The target is small ribosomal subunit protein uS7 from Bacteria candidate phyla.

Target sequence: MKKSIYLAVTNESNIADLRIKLVNHVMRQGKKSIAQCIVNDAFSMIEKKHGKNAEEVFRRALDQVFPRLEVSSRRVGGANYQIPKEISPRRRVFLGMKWLLDAARSRKGKPMAARLADEIIAAANNEGAAVKKKEDIHKMAEANRAFAHFARF

Starting binder sequence: SEELEELLEILYELQDLLFESYMKEMKKLFKTGKKIMKKLAGKSKKVRRRVRRIIRRAIKKLFEKEQETFQEIEEAKKEVKEAIAAEDDDD

In silico complex, binder last:
């Protein structure tokens, strides 16, 4: 009886659960009320810029940031190989949230809520450091997949 | 600075171009290798095995170069991001 949060990555029925996941990723040392305030303030800022569609902006951001592929390092006979693998829905959510927050924290000159809002808006437009991280991981995975395919020669 | 931000965008573009180049070259190398092996139909088993090994080695070298270049660009992006962060602290 798995929650639907992991069956469909981003849809209307799970966006509130994904917002809760975002709070959990923002949270430091069990301080959930502070993390909730940061997320609430960020969403208020998004609403100010984009009207009452902040959850839709967030949905679009997650659609852009959540990866489909990654590589895992595997040691075989003393050598490290990067092996492409498809990512489980649960890990896709984890990585996407991590990258979104890492990107937001790397922004400067604003309170955390503003940085988070800016990054979510950028990601919704297929821009920003979180999307670029996802794209870099996908390129690495695709390069490895191509090698594995063609190395059968 | 505006120059550093532009440099970072150039590094992202460069990575895209190099990735696309790698994918095109890998497909081309594979296609060319298949044509060569077809021309060698009926030649000795030893000759065909040697040529196949050369083609496999070329494929591996192309992949290793792509991995190295990817890592170099990632390191350059990190350095530029750190320089941008240092400028923001000045004012």

All structures and binding effects here are computed, and none has been tested by experiment.

The first candidate is E20->K + F63->Q. Binder E20 has no lasting contact, while F63 lies against target A143, N144 and F147. In complex with the target, this variant is predicted to have much lower affinity, so the starting design remains the baseline. The model finds no reliable placement for it. Losing an aromatic ring from a largely nonpolar patch is a plausible cause, though the two changes are not separated.

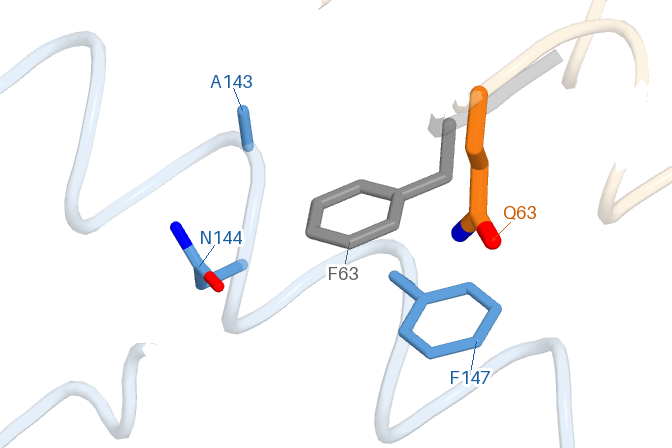
F63->Q laid onto the baseline pose near target A143, N144 and F147, with the old side chain gray, the new one orange and target residues blue. Here and below, any dashes link polar atoms that lie close in one sampled model; a bond that most other predictions lack is treated as absent in the text.

Next is F19->L + M23->D. In the binder's first helix, F19 rests on target K139 and E142, and M23 on A146. Probably, the pair leaves the binder binding far less tightly, and it is dropped. No dependable pose emerges. Leucine offers less surface than phenylalanine and aspartate puts a charge beside an alanine, so either could be responsible.

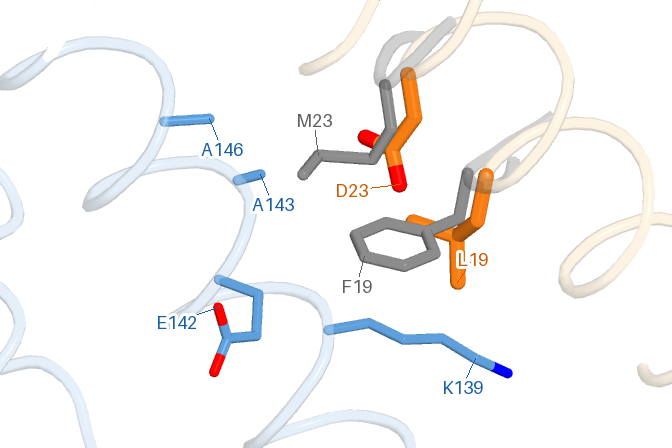
F19->L + M23->D laid onto the baseline pose, with target K139, E142, A143 and A146.

E9->K + R52->W replaces a salt bridge to target K132 and an arginine lying against target F153. Predicted affinity: worsened, with the baseline unchanged. The binding geometry becomes uncertain. K9 would face a like charge, and tryptophan may fit poorly where the flexible arginine sat.

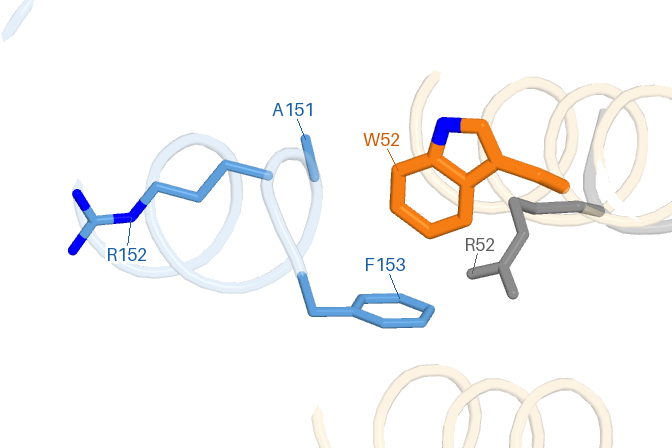
R52->W beside target A151, R152 and F153.

R52->Y changes only that neighbor of target F153, in the binder's second helix. The modeled change is strongly affinity-reducing and is not kept. Again the complex cannot be placed reliably. With neither ring succeeding here, the site may need arginine's charge or flexibility more than extra aromatic surface.

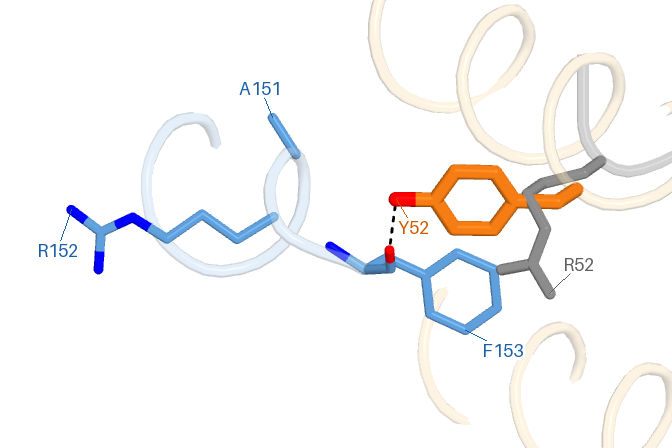
R52->Y beside target A151, R152 and F153.

In E66->Y + K81->M, the original glutamate only grazes target A143 and the lysine has no stable partner. The pair is expected to make the binder bind more tightly, and it becomes the baseline. Y66 covers target M140 and A143, M81 brushes S106 and A129, and binder Q67 now reaches M140. A ring likely suits this nonpolar surface better than a carboxylate, although M81 may share the credit.

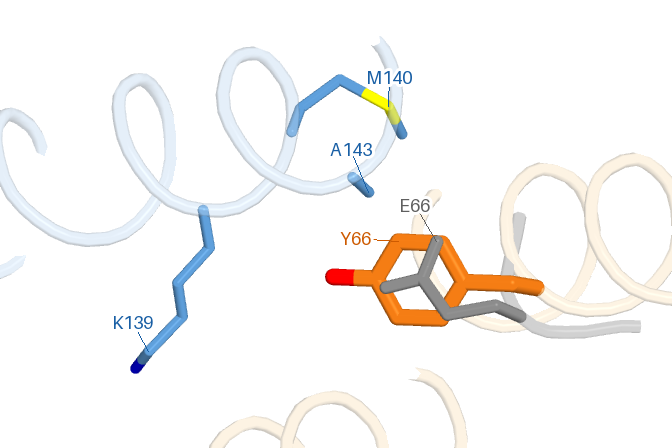
E66->Y with target K139, M140 and A143.

E87->A shortens a side chain that just reaches target K108. Computed affinity: maintained, and the baseline keeps E87. Alanine makes no persistent contact, which suggests that this glancing pairing of opposite charges contributes little.

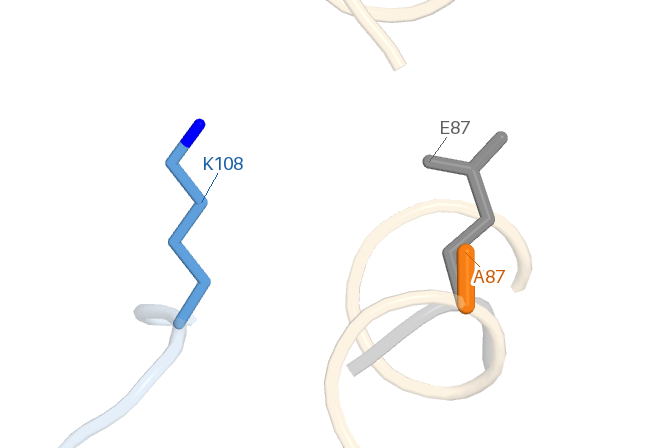
E87->A near target K108.

The next candidate is E5->Q + Y12->Q + L18->A + D89->E. Binder E5 skims target K108 and Y12 leans on K132, while L18 and D89 have no regular partners. Together the changes are predicted to be affinity-enhancing, and all four are carried forward.

Q5 hydrogen-bonds to the backbone of target S106, and Q12 keeps the K132 contact while adding a hydrogen bond to D136. A18 and E89 make no lasting contact in this model. Elsewhere, binder Q67, M81 and I84 gain target Y81, D102 and S106 respectively, while binder R56 stops resting on F153 and D88 leaves K108. The new hydrogen bonds may help, but no single change is isolated.

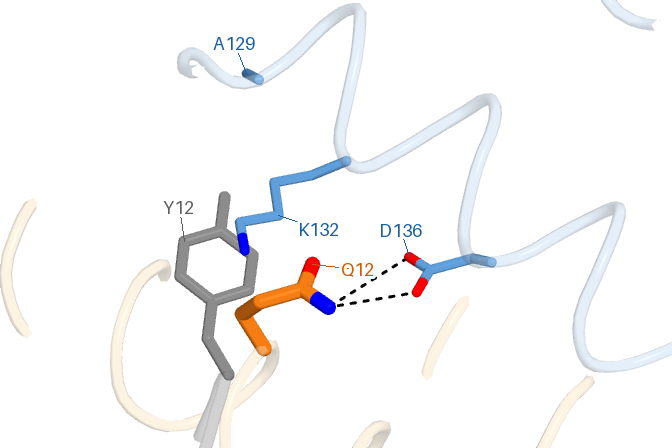
Y12->Q with target A129, K132 and D136.

D16->N + F19->G + Y22->S + I59->F touches both helices. Binder D16 bridges to target K139 near the like-charged D136, F19 covers K139 and E142, and Y22 lies on A143 and hydrogen-bonds to its backbone. I59 sits among target F147, F150 and A151. This set probably leaves binding far weaker, and it is discarded. The model settles on no clear pose. Two rings and a salt bridge go at once, glycine tends to destabilize helices, and F59 may crowd its neighbors.

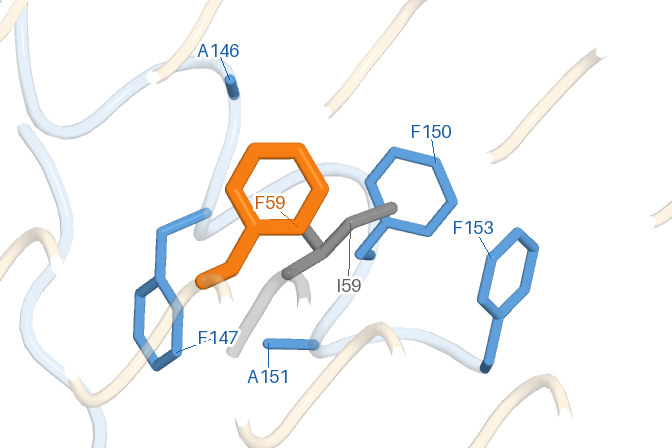
I59->F among target A146, F147, F150, A151 and F153.

F19->D + R52->T + R56->F + K77->H alters the ring over target K139 and E142, two arginines hydrogen-bonded to the F153 backbone, and a salt bridge to D136. Predicted affinity: greatly worsened, so none is retained. There is no trustworthy pose to inspect. D19 could repel target E142, and the other changes likely give up polar links at widely separated sites.

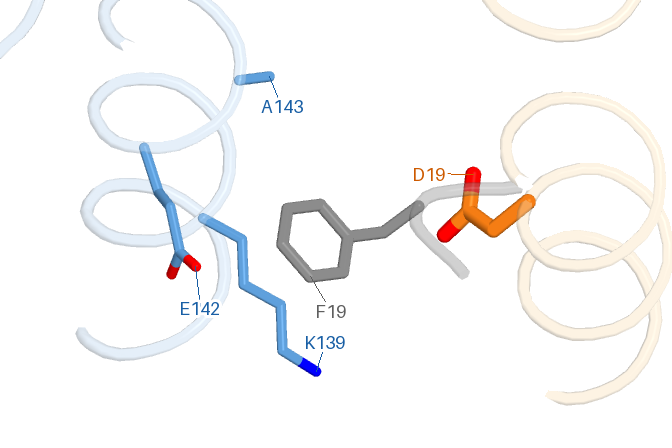
F19->D laid onto the baseline pose, with target K139, E142 and A143.

Y22->H swaps the ring that contacts target A143 and hydrogen-bonds to its backbone. In the modeled complex the change is affinity-neutral, and Y22 stays. Histidine only grazes A143, but binder M23 picks up that residue, and R56 and I59 settle against F153. Binder I59 loses A151, while E64 and Q67 lose target Y81. These shifts may roughly cancel.

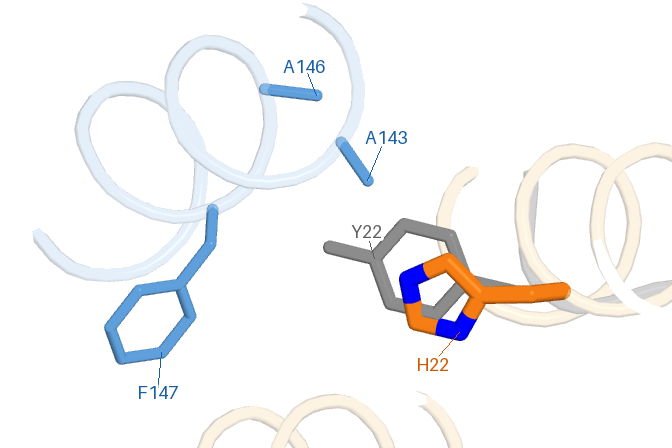
Y22->H with target A143, A146 and F147.

E74->T replaces a glutamate that forms a salt bridge with target K133 and also sits close to target D136. The binder is predicted to bind more tightly, making this the new baseline. T74 has only faint contact with K133. Relieving the repulsion from D136 apparently outweighs losing the salt bridge, so a charge is best judged against all its neighbors.

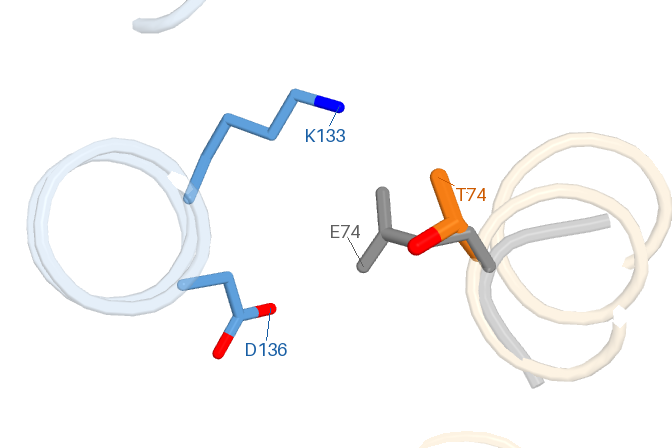
E74->T beside target K133 and D136.

Next comes Y22->F + Y66->I + F70->N + E89->F. Binder Y22 holds target A143, Y66 covers M140 and A143, F70 covers D136 and M140, and E89 now forms a salt bridge with R28. Expected affinity: much worsened, and the set is dropped.

F22, lacking the hydroxyl, loses contact. I66 and N70 keep only M140, and F89 rests on R28 without the charge pairing. Binder F19 and M23 shift toward A143, leaving E142 and A146, and E64 loses its hydrogen bond to target Y81. Thinner coverage of the target's helix and the lost polar links probably add up.

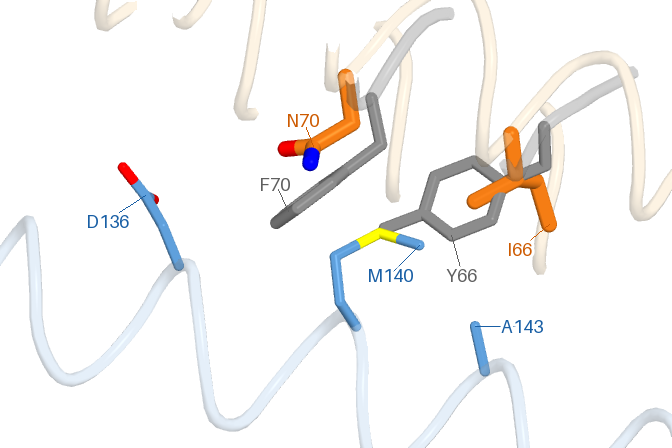
Y66->I + F70->N with target D136, M140 and A143.

K65->S + E68->K changes two second-helix residues with no sustained target contact. The variant is computed to be affinity-neutral, and the baseline stands. Neither replacement engages the target, which likely explains the tolerance for altered charge.

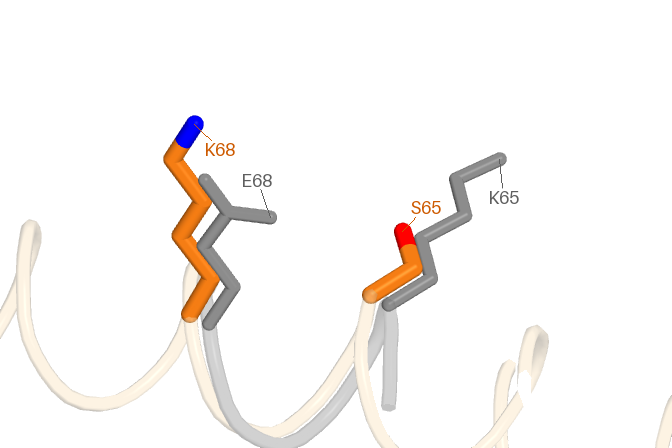
K65->S + E68->K, with no target residue close enough to draw.

Q5->Y + F19->M + F63->V + Y66->H involves the hydrogen bond to target S106 and three rings, which lie on K139 and E142, on A143, N144 and F147, and on M140 and A143. Probably the binder now binds far less tightly, and the changes are not adopted. Its position on the target is unresolved. Replacing three large rings may strip too much surface from the interface, though the blame cannot be divided.

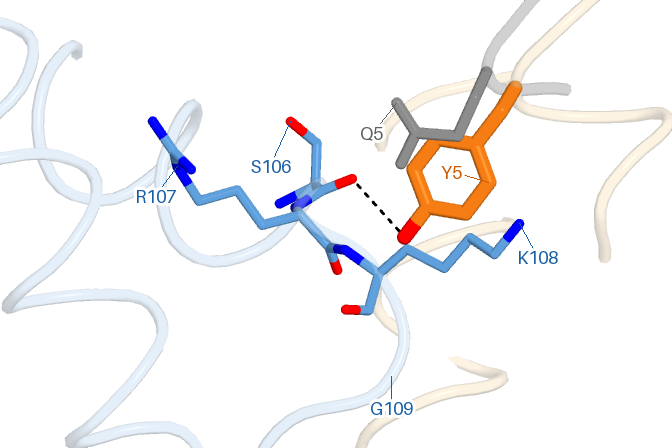
Q5->Y near target S106, R107, K108 and G109.

I59->A + F70->L trims two side chains, one nestled among target F147, F150, A151 and F153, the other against D136 and M140. Predicted affinity: worsened, and both originals stay. A59 keeps only F147 and F150, and L70 hardly reaches M140. Binder Q15, L29 and F30 gain contacts with target D136, F150 and H149, but Q5 loses S106, K27 loses F150 and F63 loses A143. The smaller residues probably leave gaps that this rearrangement cannot make up for.

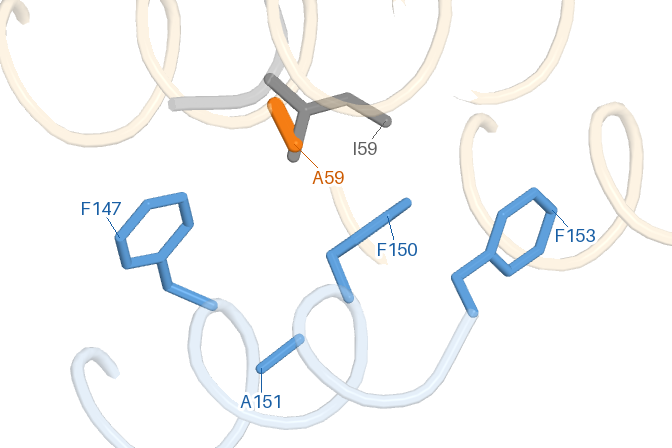
I59->A among target F147, F150, A151 and F153.

In F30->L + Y66->V, the outgoing phenylalanine lies against target F150 and F153, and the tyrosine against M140 and A143. The pair is predicted to be strongly affinity-reducing and is set aside. L30 retains both partners, whereas V66 loses touch with the target. Binder F70 gains K139 and K27 loses F150. The contacts point toward position 66, where valine seems too short, but a cost from L30 cannot be excluded.

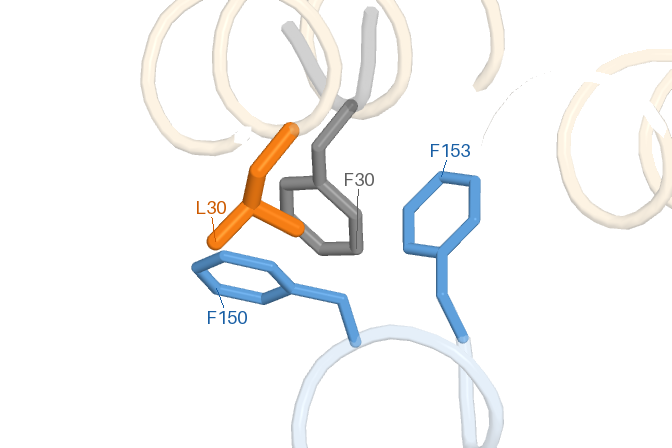
F30->L against target F150 and F153.

E25->L alters a first-helix residue with no regular target partner. The binder is expected to bind about as tightly, so E25 stays. Leucine finds no partner either, and added hydrophobicity seems to offer nothing where it cannot reach the target.

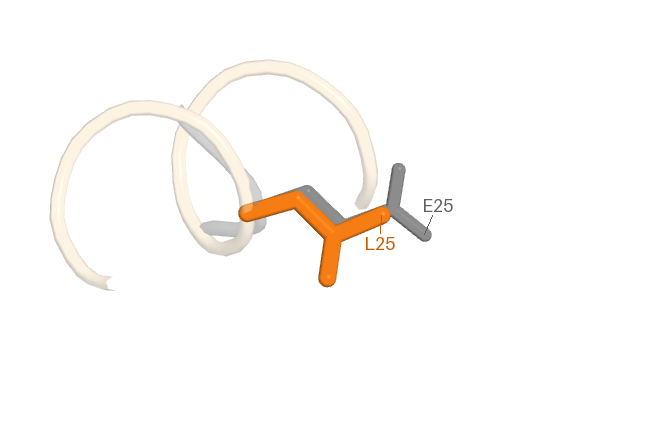
E25->L, with no target residue close enough to draw.

M81->E replaces the binder methionine resting on target D102 and S106. Modeled affinity: worsened, and M81 is kept. The glutamate only brushes S106, while binder F63 loses A143 and Q67 loses a hydrogen bond to the target N80 backbone. Repulsion from D102 is a likely reason, as an uncharged chain can lie there without that penalty.

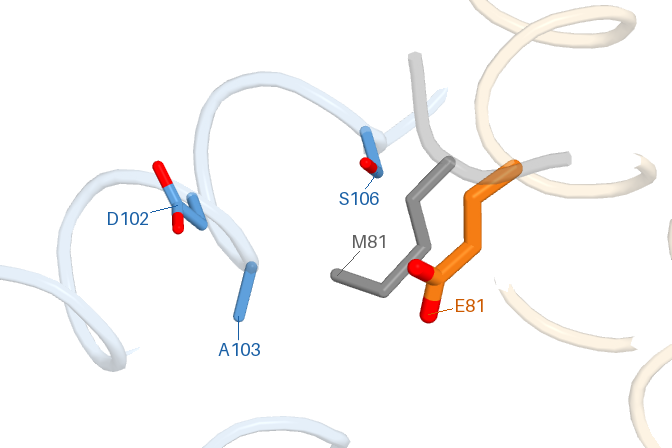
M81->E near target D102, A103 and S106.

The best design carries E5->Q + Y12->Q + L18->A + E66->Y + E74->T + K81->M + D89->E. It has a confidently modeled interface and is predicted to bind far better than the start.

Final binder sequence: SEELQELLEILQELQDLAFESYMKEMKKLFKTGKKIMKKLAGKSKKVRRRVRRIIRRAIKKLFEKYQETFQEITEAKKEVMEAIAAEDEDD

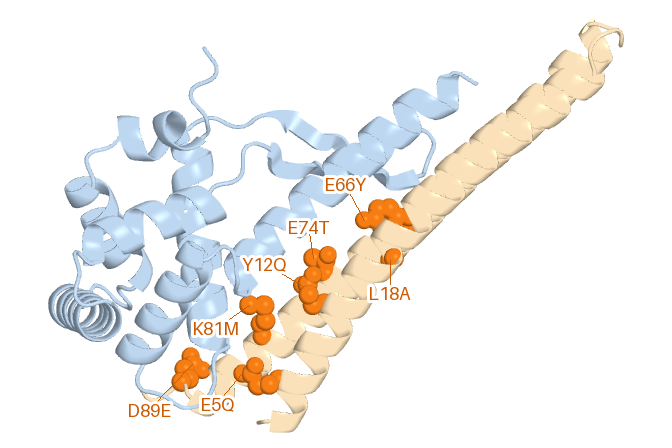
The whole final complex, with the target pale blue, the binder pale orange and side chains that differ from the start as orange spheres.

The predictions favor broad nonpolar coverage of the target from M140 to F153. Binder F19, F63, Y66 and F70 lay large rings along the target's helix, while M26, F30, M37, I55 and I59 surround its F147, F150 and F153. Much of this evidence comes from combined changes, so it supports the group more firmly than any one member. Position 52 favors arginine over an aromatic ring, and position 22 accepts tyrosine or histidine.

Around that core, the favored design uses glutamines at binder positions 5, 12 and 67 for hydrogen bonds, with D16, K77 and E89 pairing with target K139, D136 and R28. Uncharged residues are preferred to glutamate at binder 74 and 81, which lie near target D136 and D102. The models argue against placing acids at those two positions or shrinking the core side chains, and they show little to gain from the changes tried at binder 25, 65, 68 and 87.